Mutating a minibinder against an archaeal ArsR family regulator

The surface this binder covers is made of helices, strands and loops, with arginines and a lysine set among aromatic rings and small polar side chains. It belongs to an ArsR family transcriptional regulator from Archaea, and the binder is a helical protein of 79 residues.

Target sequence: MQRKKYHPDAYLERKRNVIRGLKARTKILEVMGRANALTIKEVSGLAVLSYSTSRHHLRLLEDEQIVKRKGKRPYKWKITGKGQKRLNQLS

Starting binder: QENPYNLTLEDAEEMLSEYGGDEGILKFAKILEKNGNLTPEEVKKIWEEIFGQPPPDAEQDPNFLIVLAEIAKEIAKQQ

The two are predicted to dock like this:
């Protein structure tokens, strides 16, 4: 049931968008939207998600260029310009 | 429930760097390589000894820690 609004950038183009994944990516994007850049450990703590879940979804978002990691490890992750403009409810 | 992590060497290095930097990564990897096949509890003990804090997700997903340990062994081999 897709009646509840999720973050527009939580919807992936190349993956199935199941509710559990949409919820996790929404939490991640919301915490990242309030910060300049975050490590995975910081995202995990702020979004209240496991490290492995946070890493998994950050990688999925990165594969579609919605987020990017910067610097040297531990990398800081941030939302891209593409992530701010993506449409998600076209069908 | 079958959730492959798709953890790469780069991901493992990133994760480990949050706990102990590049030196911690190498120390953890070398100890794991030397000891062969370890149980999740053995990996957890080594992690806590090296990094001074519990590994992430250890209680909710011990398999994640084992996969990370296997990848860390590969980091040591690339040195």
């Amino acid at each position: 049931m897709q009646r509840k609004k999720y973050h527009p950038d939580a919807y992936l183009e190349r993956k199935r968008n199941v509710i559990r994944g949409l919820k996790a990516r929404t939490k991640i994007l919301e915490v990242m939207g309030r910060a300049n850049a975050l490590t995975i450990k910081e995202v995990s703590g702020l979004a209240v998600l496991s490290y492995s879940t946070s890493r998994h979804h950050l990688r999925l978002l990165e594969d579609e260029q919605i987020v990017k990691r910067k610097g040297k490890r531990p990398y800081k992750w941030k939302i891209t310009g593409k992530g701010q403009k993506r449409l998600n409810q076209l069908s | 429930q079958e959730n492959p992590y798709n953890l790469t060497l780069e991901d493992a290095e990133e994760m480990l760097s949050e706990y102990g930097g590049d030196e911690g990564i190498l120390k953890f990897a070398k100890i794991l390589e030397k000891n062969g096949n370890l149980t999740p509890e053995e990996v957890k003990k080594i992690w806590e000894e090296i990094f001074g804090q519990p590994p992430p997700d250890a209680e909710q997903d011990p398999n994640f820690l084992i996969v990370l340990a296997e990848i860390a062994k590969e980091i040591a081999k690339q040195q």

All structures and binding outcomes here are computational estimates, and none has been measured.

At the start, the binder's first helix lies across target Lys41, Tyr51, Arg55, Arg59, Arg69 and Arg73, while a later loop meets target Ser50, Tyr51 and Ser52. Each step mutates the template, meaning the best binder so far, and is judged against it.

Step 1. How would you characterise the impact of Glu14 to Arg on the bound state? Prediction: The bound state is greatly destabilised. In the first helix, Glu14 forms a salt bridge with target Arg69, hydrogen bonds to target Trp77 and rests against target Ile40 and Tyr75. With arginine, the binder cannot be placed reliably, plausibly because a longer, positive side chain is unwelcome beside Arg69. The template stays.

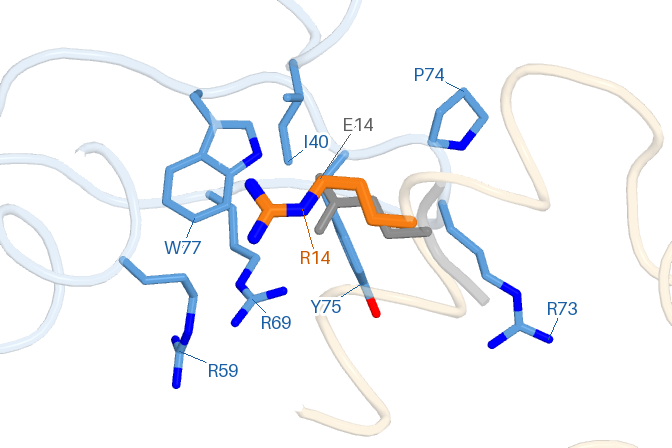
Glu14 to Arg, overlaid on the template's pose, with the old side chain gray, the new one orange and target residues, including Arg69, Tyr75 and Trp77, blue. These views use one predicted model apiece and draw its polar contacts as dashes; the text goes by what most predictions agree on, which may be fewer bonds.

Step 2. Suppose Leu7 to Ile is introduced into the binder. What happens to its binding? Prediction: Probably little change at all. Leu7, in the loop before the first helix, leans on target Arg55, which isoleucine only grazes. That arginine also loses its hydrogen bond to the backbone of binder Tyr5 and its salt bridge with binder Asp11. These losses carry no clear cost here, and the template keeps leucine.

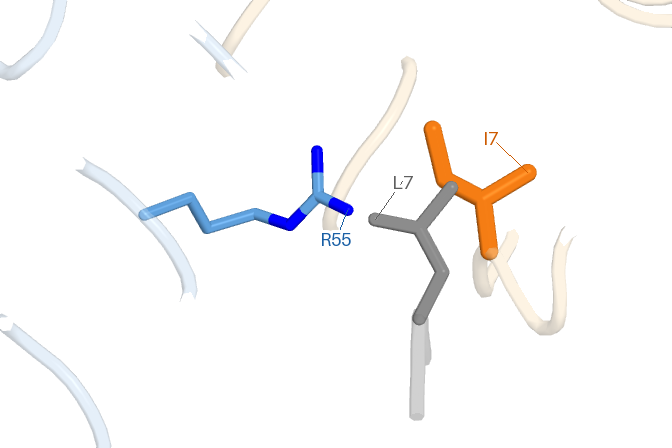
Leu7 to Ile beside target Arg55.

Step 3. Which label would you choose for Glu59 to Lys: beneficial, detrimental or neutral? Prediction: Beneficial. Neither side chain at this loop position makes lasting contact with the target, although binder Glu18 now settles against target Thr39. The contacts offer no direct explanation for the gain. Lys59 enters the template.

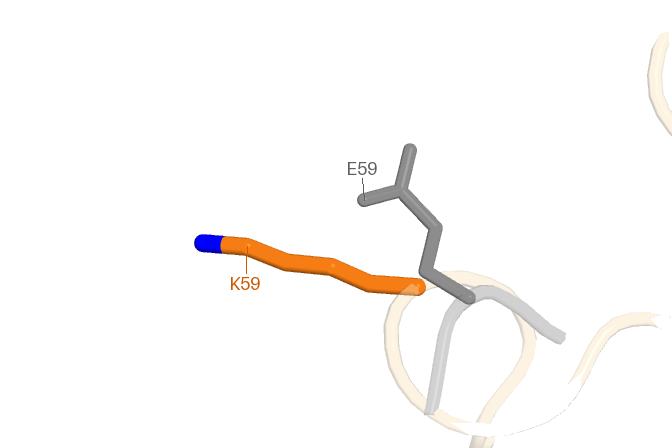
Glu59 to Lys, with no target residue near enough to draw.

Step 4. Is Gly24 to Ser an upgrade over the template for binding? Prediction: Yes, it's a large upgrade. Position 24, in the second helix, has no steady contact with the target before or after. Elsewhere, binder Asp22 loses its salt bridge with target Arg73, and binder Asp57 a hydrogen bond to target Ser52, so the contacts do not account for the result. Replacing a flexible glycine may steady the binder's own fold. Ser24 is carried forward.

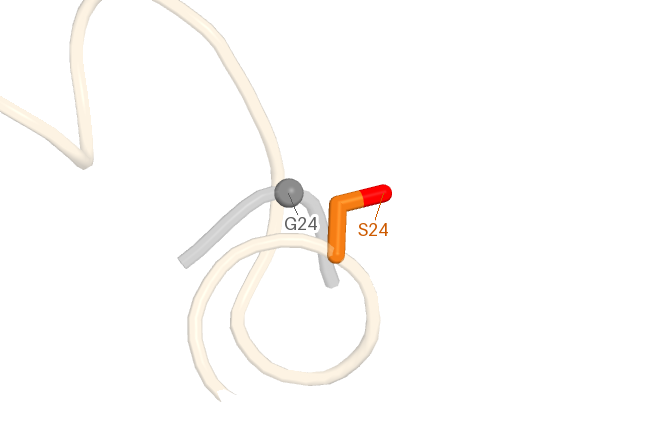
Gly24 to Ser, with no target residue within drawing range.

Step 5. Could you tell me whether Leu7 to Ile, made on this new template, loses or gains affinity? Prediction: It loses affinity. Isoleucine again only brushes target Arg55, while binder Asp57 regains its hydrogen bond to target Ser52. Branching next to the backbone may make isoleucine a poorer fit against the arginine, but the same mutation is neutral in step 2, so its cost seems to depend on the rest of the binder. Leu7 stays.

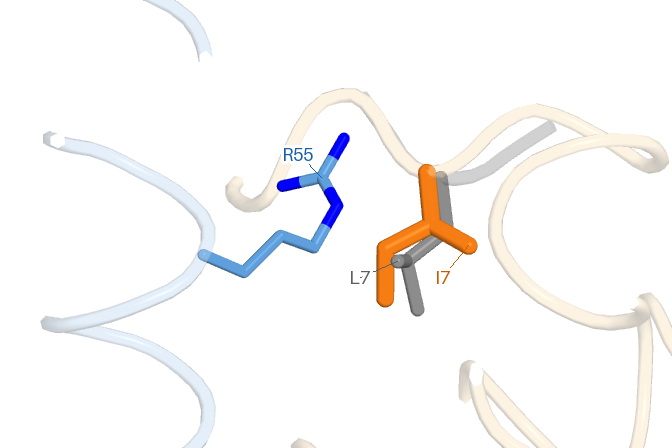
Leu7 to Ile, shown with target Arg55.

Step 6. What does Glu18 to Trp do to the bound state? Prediction: It destabilises it severely. From the first helix, Glu18 hydrogen bonds to target Thr39 and the backbone of target Lys41, fitting against both and against target Pro74. The variant has no dependable binding pose. A bulky indole probably neither fits this site nor replaces a carboxylate as a hydrogen bond acceptor. The template is unchanged.

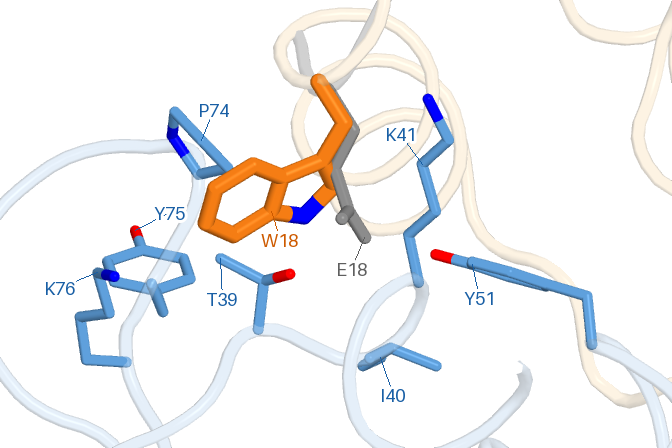
Glu18 to Trp, overlaid on the template's pose near target Thr39, Lys41 and Pro74.

Step 7. Suppose we introduce Ser17 to Ile. What happens to binding? Prediction: It probably weakens a great deal. Ser17, in the first helix, sits snugly against target Arg73 and Pro74, whereas isoleucine, though larger, hardly meets them. Binder Glu14 trades its bonds with target Arg69 and Trp77 for contacts with target Pro74 and the Tyr75 backbone. Binder Tyr19 gains contact with target Tyr51, and binder Gln53 loses its hydrogen bond to target Lys41. The added bulk appears to shift the helix on the target, and Ser17 is retained.

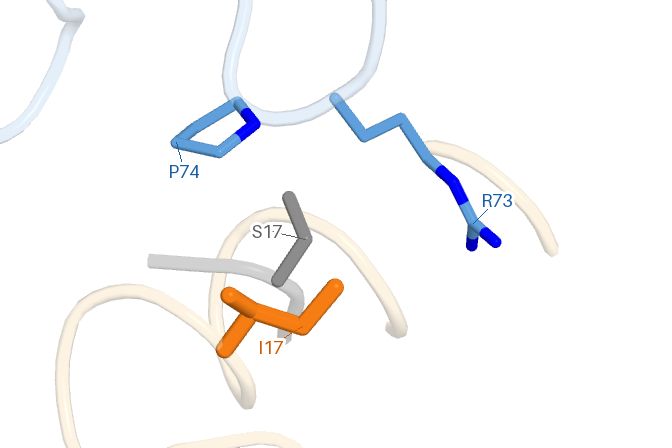
Ser17 to Ile beside target Arg73 and Pro74.

Step 8. Which label fits Leu7 to Phe together with Glu14 to Gln: beneficial, detrimental or neutral? Prediction: Neutral. Phenylalanine lies against target Arg55 as leucine does. Gln14 gives up the salt bridge to target Arg69 and the hydrogen bond to target Trp77, but nestles against target Pro74, Tyr75 and Trp77 and bonds to the Tyr75 backbone. Binder Phe64 leaves target Tyr51 and Ser52, while binder Asp57 gains a bond to the latter. The salt bridge thus seems replaceable, at least in this pairing, suggesting that arginine's charge or size is the trouble in step 1. Neither mutation is kept.

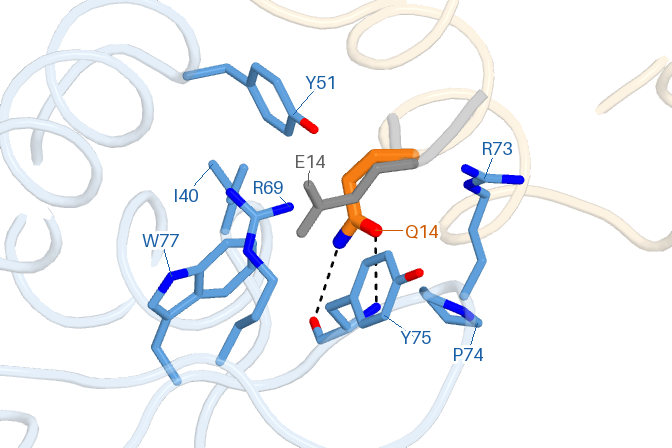
Glu14 to Gln among target Arg69, Pro74, Tyr75 and Trp77.

Step 9. Is Asp11 to Glu with Met15 to Ile an upgrade for binding? Prediction: No, it's a steep downgrade. Both first-helix positions keep their partners: target Arg55 and Arg59 for the acid, and target Tyr51 for the hydrophobic residue. Binder Glu14 loses its hydrogen bond to target Trp77, while binder Glu18 and Asp57 gain contacts. These changes hardly explain so large a drop, and neither mutation can be singled out. Both are discarded.

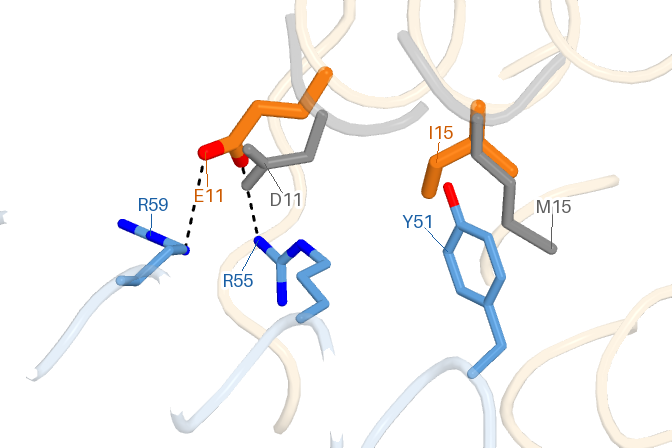
Asp11 to Glu and Met15 to Ile with target Tyr51, Arg55 and Arg59.

Step 10. Would you say a variant with Glu13 to Lys and Trp47 to Phe loses or gains affinity? Prediction: It gains affinity. In the first helix, Glu13 forms a salt bridge with target Arg73. Lysine still lies against that arginine despite their like charges, and binder Glu10 takes over the salt bridge, which may compensate. Position 47, in the third helix, makes no lasting target contact either way. We cannot divide the credit, and both mutations join the template.

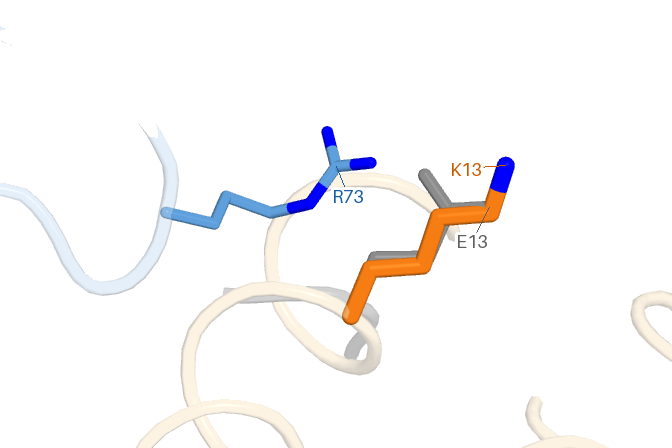
Glu13 to Lys beside target Arg73.

Step 11. How would you characterise the joint impact of Glu10 to Tyr and Glu18 to Leu? Prediction: The bound state is strongly destabilised. The pair removes two first-helix carboxylates, one paired with target Arg73 and the other hydrogen bonded to target Thr39 and the Lys41 backbone. No trustworthy pose emerges, and either loss could be responsible. The template keeps both glutamates.

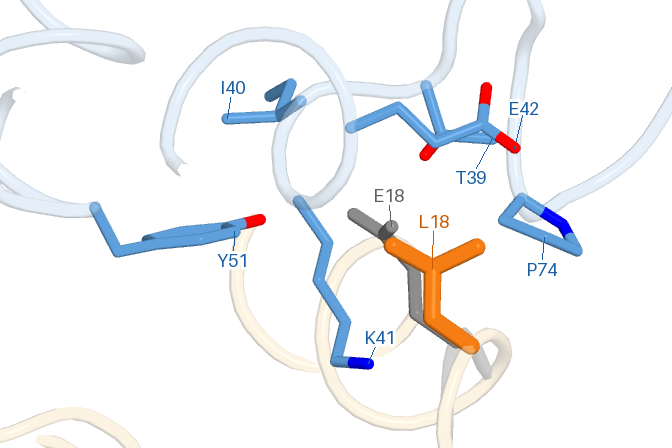
Glu18 to Leu, overlaid on the template's pose near target Thr39, Lys41 and Pro74.

Step 12. Suppose Glu10 to Lys is the only mutation. What becomes of binding? Prediction: It likely weakens sharply. The salt bridge with target Arg73 disappears, the lysine rests on target Tyr75 instead, and binder Glu14 loses touch with target Ile40. With Lys13 already present, neither position offers Arg73 an opposite charge, which probably makes this patch too positive. Glu10 stays.

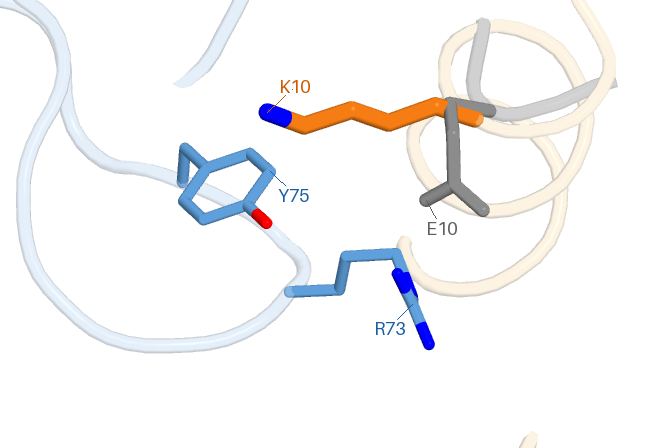
Glu10 to Lys with target Arg73 and Tyr75.

Step 13. Is Gln53 to Tyr beneficial, detrimental or neutral? Prediction: Highly detrimental. This loop glutamine only skims target Lys41 in the template, yet the tyrosine variant cannot be positioned with confidence. So slight a contact does not explain the result; perhaps the ring crowds the interface or reshapes the loop. The mutation is dropped.

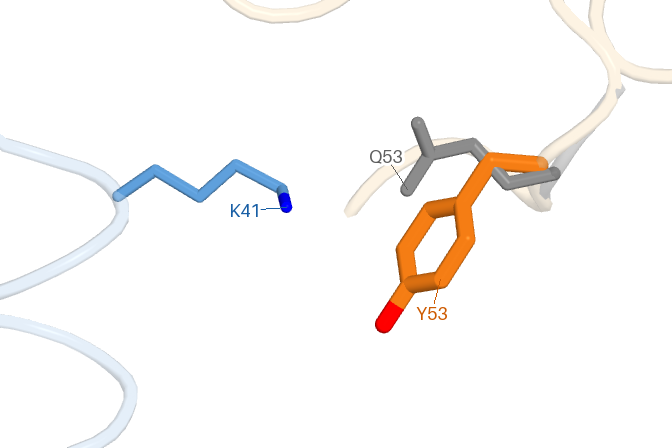
Gln53 to Tyr, overlaid on the template's pose beside target Lys41.

Step 14. Is Glu18 to Leu, on its own, an upgrade for binding? Prediction: No, it's a major downgrade. Leucine cannot make glutamate's hydrogen bonds to target Thr39 and the Lys41 backbone, and again there is no reliable pose. This mutation alone suffices for a drop like that in step 11. Since both leucine and the much larger tryptophan fare badly, lost polar bonding is a likelier cause than size alone. Glu18 remains.

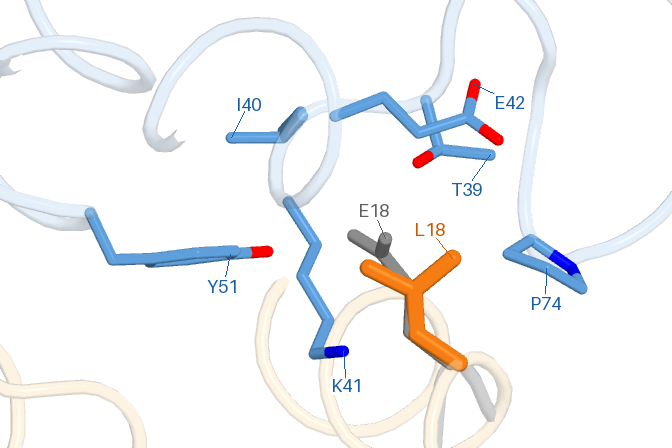
Glu18 to Leu, laid onto the template's pose among target Thr39, Lys41, Tyr51 and Pro74.

Step 15. Could you tell me whether Asp57 to Glu loses or gains affinity relative to the template? Prediction: It loses a great deal of affinity. From its loop, Asp57 tucks against target Ser50 and Tyr51 and hydrogen bonds to the backbone of target Tyr51 and Ser52. Glutamate keeps the charge but yields no convincing pose. Bonds to a backbone demand close geometry, and the extra methylene probably carries the carboxylate out of position. Asp57 is retained.

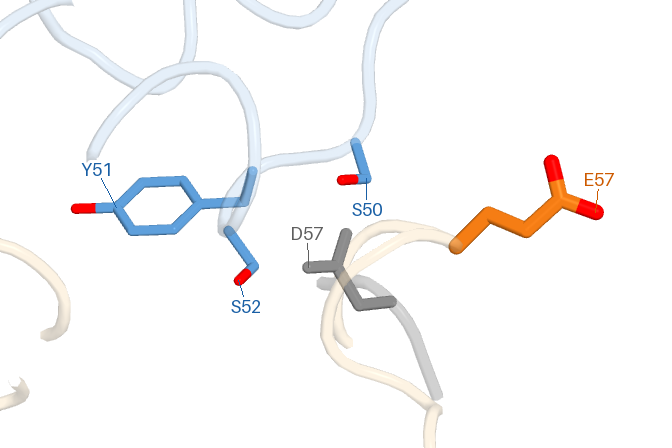
Asp57 to Glu, overlaid on the template's pose beside target Ser50, Tyr51 and Ser52.

Step 16. How does Lys13 to Arg affect the bound state? Prediction: The bound state is essentially unaltered. Arginine, like lysine, lies against target Arg73 and brings a positive charge close to it. The two seem interchangeable here, and the template keeps lysine.

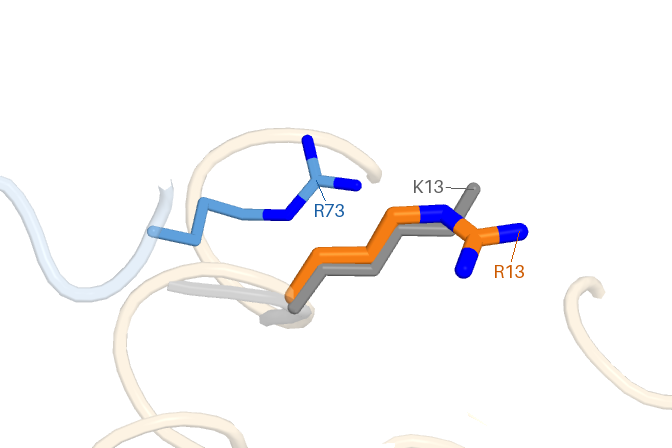
Lys13 to Arg beside target Arg73.

The best design is the template from step 10, carrying Glu13 to Lys, Gly24 to Ser, Trp47 to Phe and Glu59 to Lys. It is predicted to bind far better than the start, with a confidently modelled interface.

Final binder: QENPYNLTLEDAKEMLSEYGGDESILKFAKILEKNGNLTPEEVKKIFEEIFGQPPPDAKQDPNFLIVLAEIAKEIAKQQ

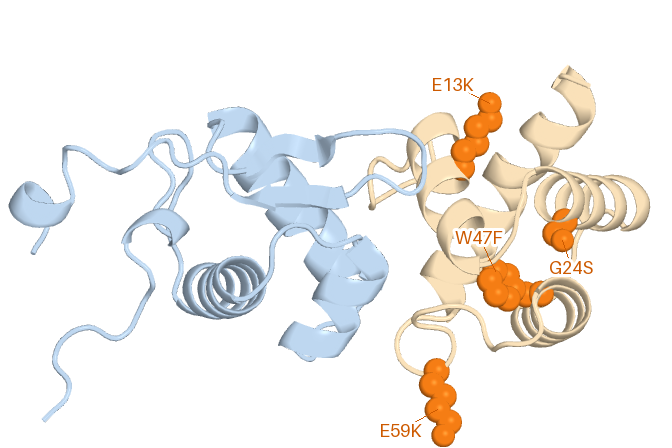
The whole final complex, with the target pale blue, the binder pale orange and the side chains that differ from the start as orange spheres.

So what does this target want from a binder? The predictions favour well-placed acids along the first helix: Glu10 for target Arg73, Asp11 for target Arg55 and Arg59, and Glu18 for target Thr39 and the Lys41 backbone. Glu14 serves target Arg69 and Trp77, though glutamine is tolerated there alongside Phe7. They also favour a small Ser17, a short Asp57 against the target backbone, and Leu7 and Met15 resting on target Arg55 and Tyr51 respectively. Away from the contacts, Ser24 and Lys59 are worth keeping, as is Phe47 paired with Lys13 at the interface.

The predictions disfavour a positive charge at binder position 14, or at 10 when 13 is already positive, as well as hydrophobic residues at 18, isoleucine at 17 and tyrosine at 53. Even conservative mutations can lower predicted affinity, as with Asp57 to Glu, Asp11 to Glu combined with Met15 to Ile, and, on one template, Leu7 to Ile.